The surface covered by this nanobody, on a bacterial YdhG-like domain-containing protein, consists mostly of strands and loops bearing a mixture of aromatic, aliphatic, polar and charged side chains.

Target: MSKLSEAEQVAAYIAALDHPLKPQVETLRTIIKSAGPLSERIKWNAPSYYYKEDFVTFNLHDKKAIRLIFHHPSIVAVKSDILEGDWKDRRIVYIKNAEEASSKKAELERIIKDWLQIVGG

Starting nanobody: EVQLVESGGRLVRTGGSLRLSCAASGDTSLIYSMGWFRQAPGKEREVVAEIRWDGRRTWHADFVKGRFTISRDNAKNTVYLQMNSLKPEDTAVYYCAAADFNFLDEGYQHWGQGTQVTVSS

Backbone model:
């Protein structure tokens, strides 16, 4: 018996999503998928992106901002003004509206590319 | 809701070994990581070791490196702390804790009751 693919599950999740920033979730999905060879799946009840290991996952619990949780420990070696927090093994990018999704696009792409370089991509 | 139950704390002699267990029950689908913390009388609670829920990535505080090992049974919702070469300064109540992926910016949200470890001279 076949089931939805991981990518189909992400698409279904987003299609059913009831979130004020749903258009920005769609924009961010496109940005993340285009920045490098990341695969997508539903994990922790949200779209989650990996290359061999988990790297960035949406946190859609907050209705006022999308949180992109960069939770691979090597993220601490990536330098960027939009990576917030001082934890030993994770950083967060906040997207509060359409303008931020657009203005942070290039830096998000650079973060992903830098991480892929660190892990041997 | 997630519930955590520690076991295995007892009196041991200096140089001895002890294994603590923490069983997680309830809705564990959002657990991102678990950790062992300890609190000695009159001291602040401190992190001893952490493990990602997939069981692959671990971290140990410097004061226990080489002596303590956190691990997880892949088939179970149970996390262990193997404690070797115990010293009197390891005497403390040991707490299991779990971090929910939705609240990673807020640390650990679920805590066990604690288990007493006493190391005699």
């Amino acid at each position: 018996m076949s089931k939805l693919s991981e990518a189909e599950q992400v698409a279904a999740y987003i299609a059913a999503l009831d979130h004020p920033l749903k258009p920005q979730v769609e924009t961010l999905r496109t940005i993340i998928k285009s920045a490098g060879p990341l695969s997508e799946r539903i994990k922790w009840n949200a779209p989650s992106y990996y290359y061999k290991e988990d790297f960035v996952t949406f946190n859609l619990h907050d209705k006022k901002a999308i949180r992109l949780i960069f939770h691979h420990p090597s993220i601490v070696a990536v330098k960027s003004d939009i990576l917030e927090g001082d934890w030993k093994d994770r950083r967060i990018v906040y997207i509060k509206n359409a303008e931020e999704a657009s203005s942070k696009k290039a830096e998000l792409e650079r973060i992903i590319k830098d991480w892929l370089q660190i892990v041997g991509g | 809701e997630v519930q955590l139950v520690e076991s295995g704390g007892r009196l041991v002699r200096t140089g001895g070994s002890l294994r603590l267990s923490c069983a997680a029950s309830g809705d564990t689908s959002l657990i991102y990581s678990m950790g062992w913390f300890r609190q000695a009388p009159g001291k602040e609670r401190e992190v001893v070791a952490e493990i990602r829920w997939d069981g692959r990535r671990t971290w140990h505080a410097d004061f226990v490196k080489g002596r303590f090992t956190i691990s997880r049974d892949n088939a179970k919702n149970t996390v262990y702390l193997q404690m070797n070469s115990l010293k009197p300064e390891d005497t403390a109540v040991y707490y299991c804790a779990a971090a929910d992926f939705n609240f990673l910016d807020e640390g650990y949200q679920h805590w066990g009751q604690g288990t007493q470890v006493t190391v005699s001279s």

All structures and effects on binding described here are computed, not measured. Numbering is sequential along each chain. Mutated positions belong to the binder, and the residues they contact belong to the target. Each variant is built from, and compared with, the best design so far, called the incumbent.

## Variant 1: position 52

R52 in CDR2 forms a salt bridge with target D89 and a hydrogen bond to the H71 backbone. The mutation R to S at position 52 is predicted to be affinity-reducing. No reliable pose emerges, but serine is probably too short to reach either partner.

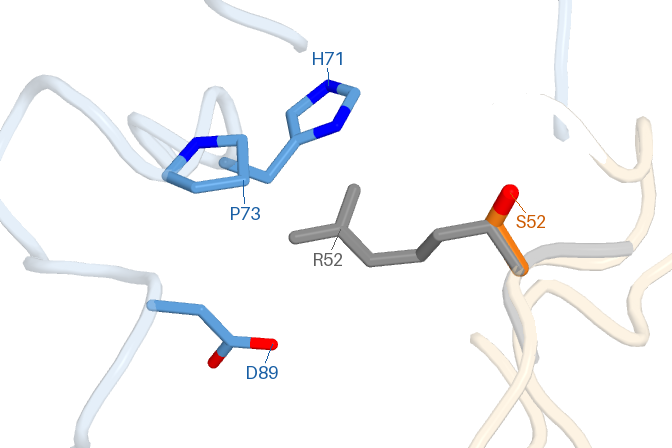
R to S at position 52, overlaid on the incumbent's pose, with the old side chain gray, the new one orange and target H71, P73 and D89 blue. In every panel, a dashed line is a polar contact in that particular model; the text goes by what most predictions agree on, which may be fewer bonds.

## Variant 2: positions 31 and 103

I to D at position 31 accompanies F to Y at position 103. I31 only grazes target W44, while F103 rests against H61. Predicted recognition is far poorer than in the incumbent. The binding geometry is uncertain, and either the added charge or the added hydroxyl could be responsible.

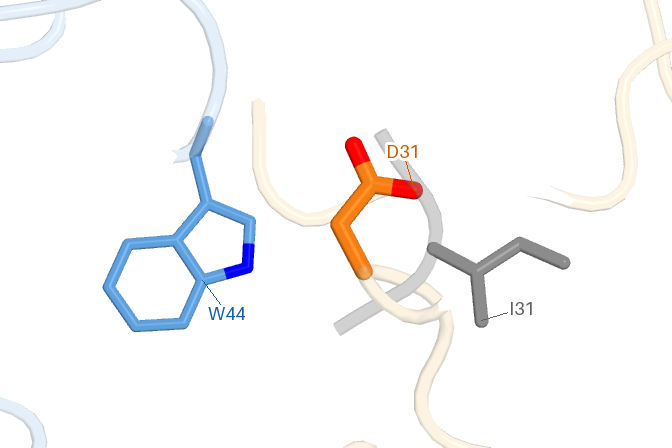
I to D at position 31, beside target W44.

## Variant 3: positions 57 and 103

Here R to N at position 57 joins F to D at position 103. R57 pairs with target E53, hydrogen-bonds to H72 and lies against H72 and P73; F103 contacts H61. Put simply, the binder is expected to stick less tightly. Its placement is unresolved, though both smaller side chains plausibly give up packing.

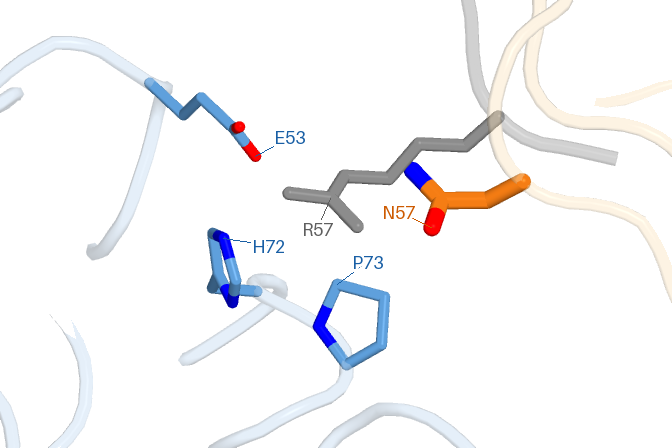
R to N at position 57, with target E53, H72 and P73.

## Variant 4: positions 101 and 104

Two changes are made in CDR3: F to S at position 101 and L to D at position 104. F101 nestles among target W44, T57, I69 and H71, while L104 meets R90 through packing and a backbone hydrogen bond. The computed outcome is a steep decline in binding, with no dependable pose. Lost hydrophobic surface is a likely cause.

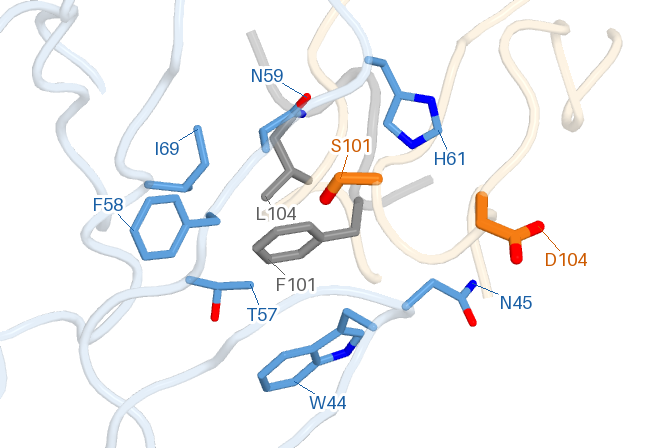
F to S at position 101 and L to D at position 104, with target W44, N45, T57, F58, N59, H61 and I69.

## Variant 5: positions 52 and 103

R to Q at position 52 replaces the partner of target D89 and H71, and F to Y at position 103 alters the ring against H61. With both, the binder's modelled hold loosens. No pose is convincing; glutamine cannot form arginine's salt bridge, but the tyrosine may also contribute.

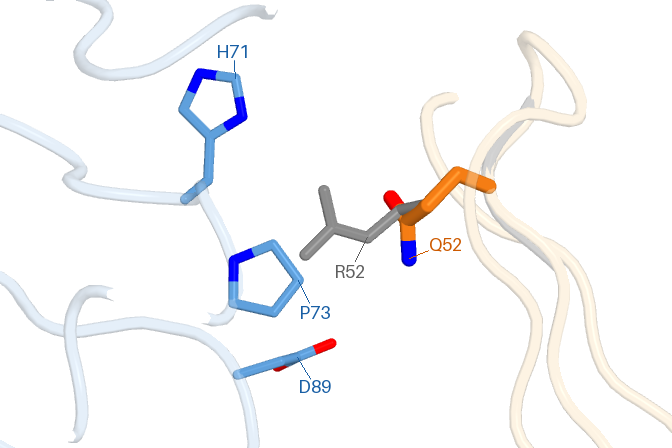
R to Q at position 52, overlaid on the incumbent's pose, with target H71, P73 and D89.

## Variant 6: position 32

Y32 in CDR1 lies against target W44 and H71 and hydrogen-bonds to the latter's backbone and side chain. The predicted effect of Y to F at position 32 is stronger binding, and this variant becomes the incumbent. F32 contacts H71 and R90 without those bonds, and binder R57 loses its bond to H72. Perhaps the hydroxyl's bonds do not repay the cost of removing it from water.

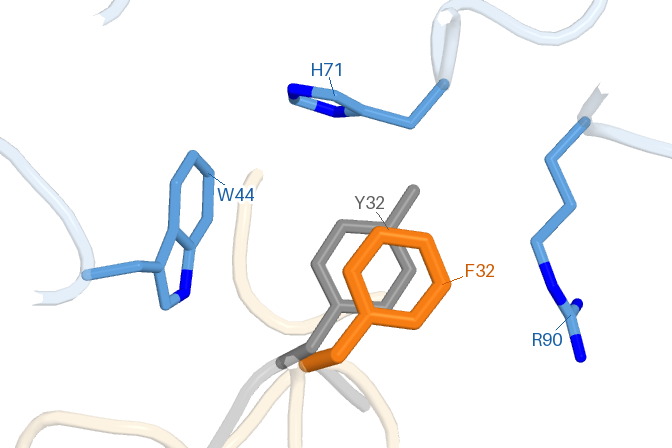
Y to F at position 32, with target W44, H71 and R90.

## Variant 7: positions 30 and 32

L to G at position 30 comes with F to Y at position 32. L30 leans on target W44, and F32 on H71 and R90. The pair is classed as affinity-reducing in the prediction. G30 merely brushes W44 and N45, while Y32 regains W44 and its bond to the H71 backbone. Lost leucine packing may add to the cost of restoring tyrosine.

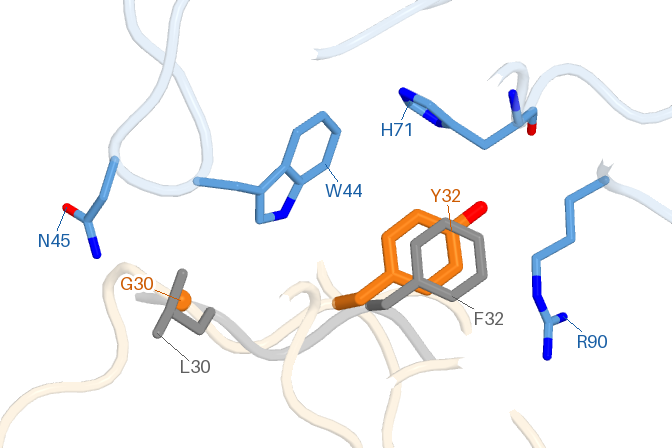
L to G at position 30 and F to Y at position 32, with target W44, N45, H71 and R90.

## Variant 8: position 52

R to K at position 52 exchanges the cation that engages target D89 and the H71 backbone. Modelled recognition is much poorer than in the incumbent. Lysine keeps the salt bridge, but loses the backbone bond and sits near the like charge of target R90. Positive charge alone appears insufficient here.

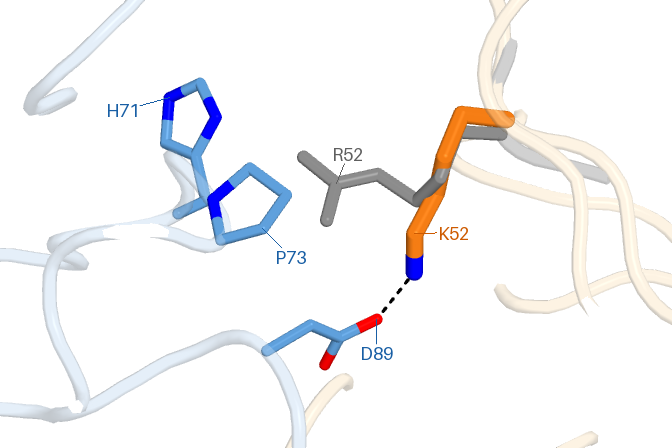
R to K at position 52, with target H71, P73 and D89.

## Variant 9: positions 99 and 102

A to E at position 99 is combined with N to L at position 102. A99 has no steady partner; N102 touches target H61 and bonds through its backbone to N59. In short, the binder is predicted to stick more tightly, and both mutations are kept. E99 forms a salt bridge with R90, L102 preserves the asparagine's contacts, and binder F32 trades R90 for W44. The new ion pair is a plausible explanation, although its effect is not isolated.

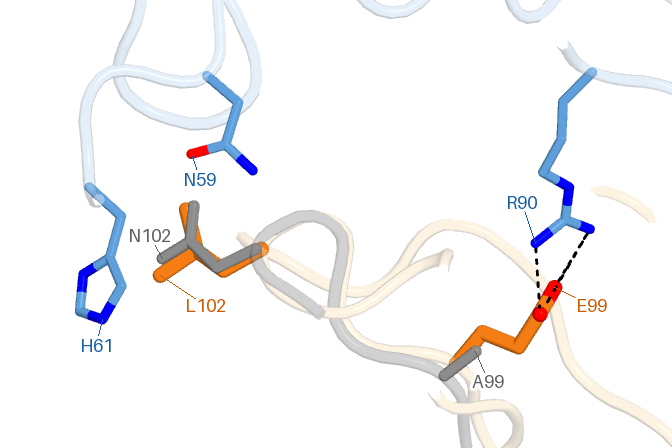
A to E at position 99 and N to L at position 102, with target N59, H61 and R90.

## Variant 10: positions 99 and 105

The changes are E to Q at position 99 and D to S at position 105. E99 pairs with target R90, while D105 pairs with R67 and touches W87. The computed outcome is a large decline in binding. No trustworthy pose remains, suggesting that at least one of these acids matters greatly.

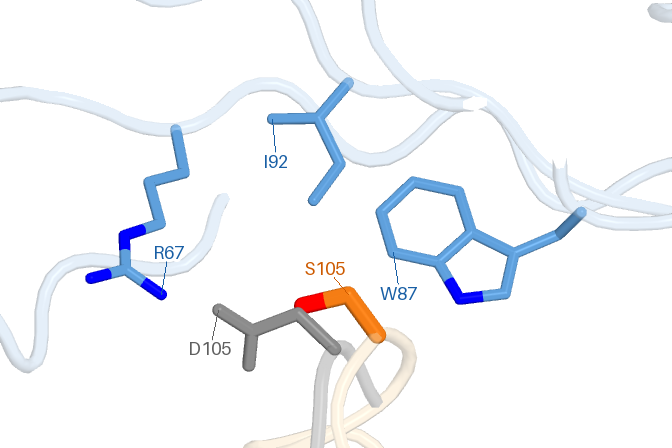
D to S at position 105, overlaid on the incumbent's pose, with target R67, W87 and I92.

## Variant 11: positions 101 and 103

F to H at position 101 changes the ring among target W44, T57, I69 and H71, and F to L at position 103 replaces the one on H61. The predicted hold loosens sharply. In a different pose, H101 skims W87 and R90, while L103 contacts I69 and I92 and bonds through its backbone to N59. The phenylalanines may together help fix the binder's orientation.

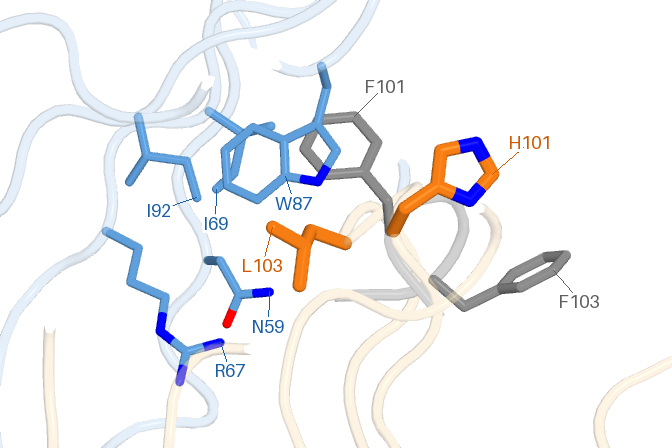
F to H at position 101 and F to L at position 103, with the incumbent overlaid on the new pose near target N59, R67, I69, W87 and I92.

## Variant 12: positions 31 and 101

I to V at position 31 accompanies F to W at position 101. The I31 backbone now bonds to target W44, and F101 contacts W44, T57, I69 and H71. The expected effect is weaker binding. W101 keeps those partners and adds a backbone bond to N59, but V31 scarcely reaches W44, and binder L30, R56 and L104 lose packing contacts. The larger ring, the shorter valine or both may disturb the fit.

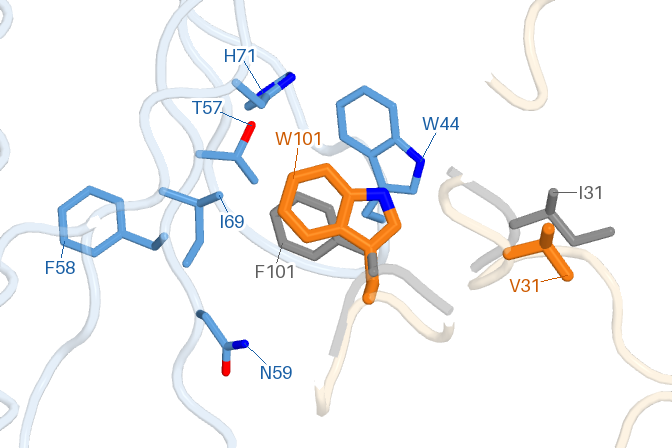
I to V at position 31 and F to W at position 101, with target W44, T57, F58, N59, I69 and H71.

## Variant 13: positions 31 and 57

I to L at position 31 joins R to Y at position 57. I31 bonds to target W44, while R57 pairs with E53, bonds to H72 and touches P73. The predicted classification is affinity-enhancing, and both mutations carry forward. L31 retains the backbone bond; Y57 hydrogen-bonds to E53 and H72 and rests against E53 and P73. Its ring and hydroxyl may outweigh the lost salt bridge, though leucine could share the credit.

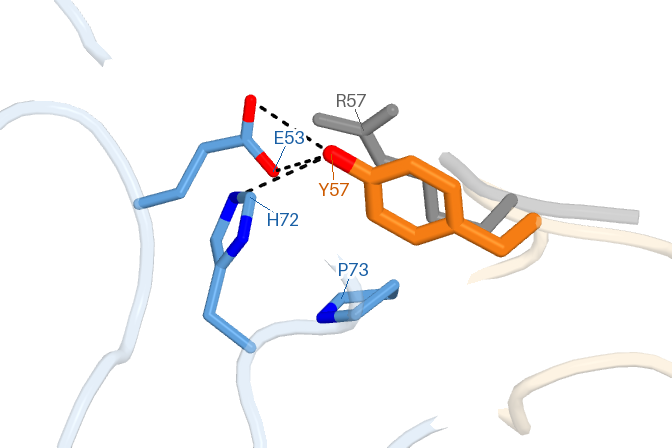
R to Y at position 57, with target E53, H72 and P73.

## Variant 14: positions 32 and 57

F to Y at position 32 and Y to R at position 57 alter the rings facing target W44 and H71, and E53, H72 and P73, respectively. Computed recognition is far poorer than in the incumbent. Y32 regains its H71 bonds and R57 its E53 salt bridge, but binder R52 loses D89 and P73. That indirect loss may explain the drop.

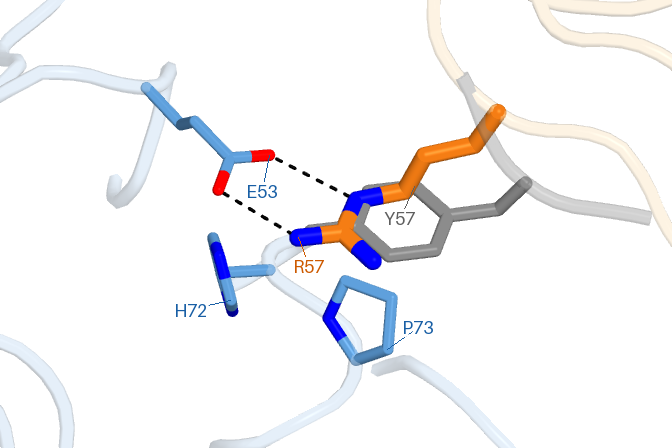
Y to R at position 57, with target E53, H72 and P73.

## Variant 15: positions 30 and 57

L to N at position 30 comes with Y to R at position 57. L30 contacts target W44, and Y57 engages E53, H72 and P73. Put simply, the modelled binder sticks less tightly. N30 bonds to N45 instead, and R57 pairs with E53, while binder R52 and W59 lose contact with P73. The polar gains seem not to cover the lost packing.

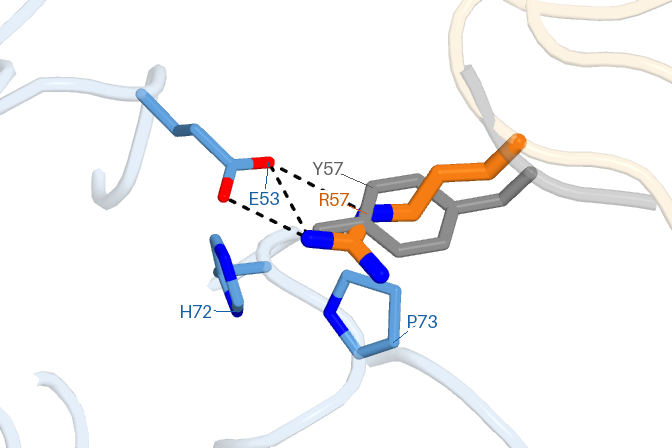
Y to R at position 57, beside target E53, H72 and P73.

## What the target favors

The best design is variant 13, predicted to bind far better than the start. It carries L31, F32, Y57, E99 and L102.

Final nanobody: EVQLVESGGRLVRTGGSLRLSCAASGDTSLLFSMGWFRQAPGKEREVVAEIRWDGRYTWHADFVKGRFTISRDNAKNTVYLQMNSLKPEDTAVYYCAAEDFLFLDEGYQHWGQGTQVTVSS

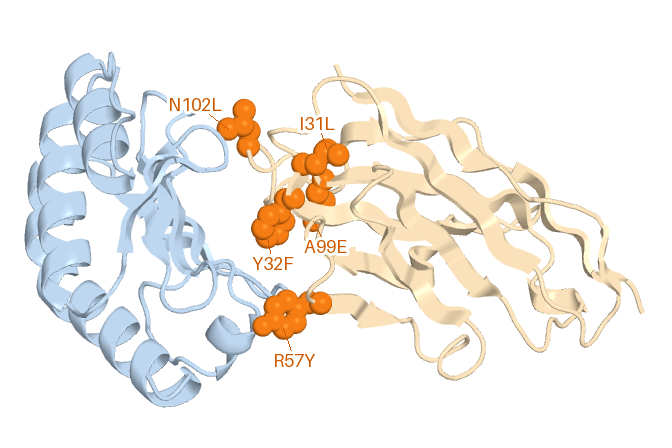
The final complex, with the target pale blue, the binder pale orange and side chains that differ from the start as orange spheres.

The predictions favor nonpolar packing: phenylalanine at binder position 101 against target W44, T57, I69 and H71, supported by L30 and F32 on W44, and by L102 and F103 on H61. They also favor matched polar partners: arginine at 52 for target D89 and the H71 backbone, acids at 99 and 105 for R90 and R67, and tyrosine at 57 for E53, H72 and P73.

Only the preferences at 32 and 52 rest on single mutations; the others are inferred from pairs. The predictions argue against replacing R52, even with lysine, neutralizing both acids, changing the ring at 101, or trading hydrophobic contact for extra hydrogen bonds.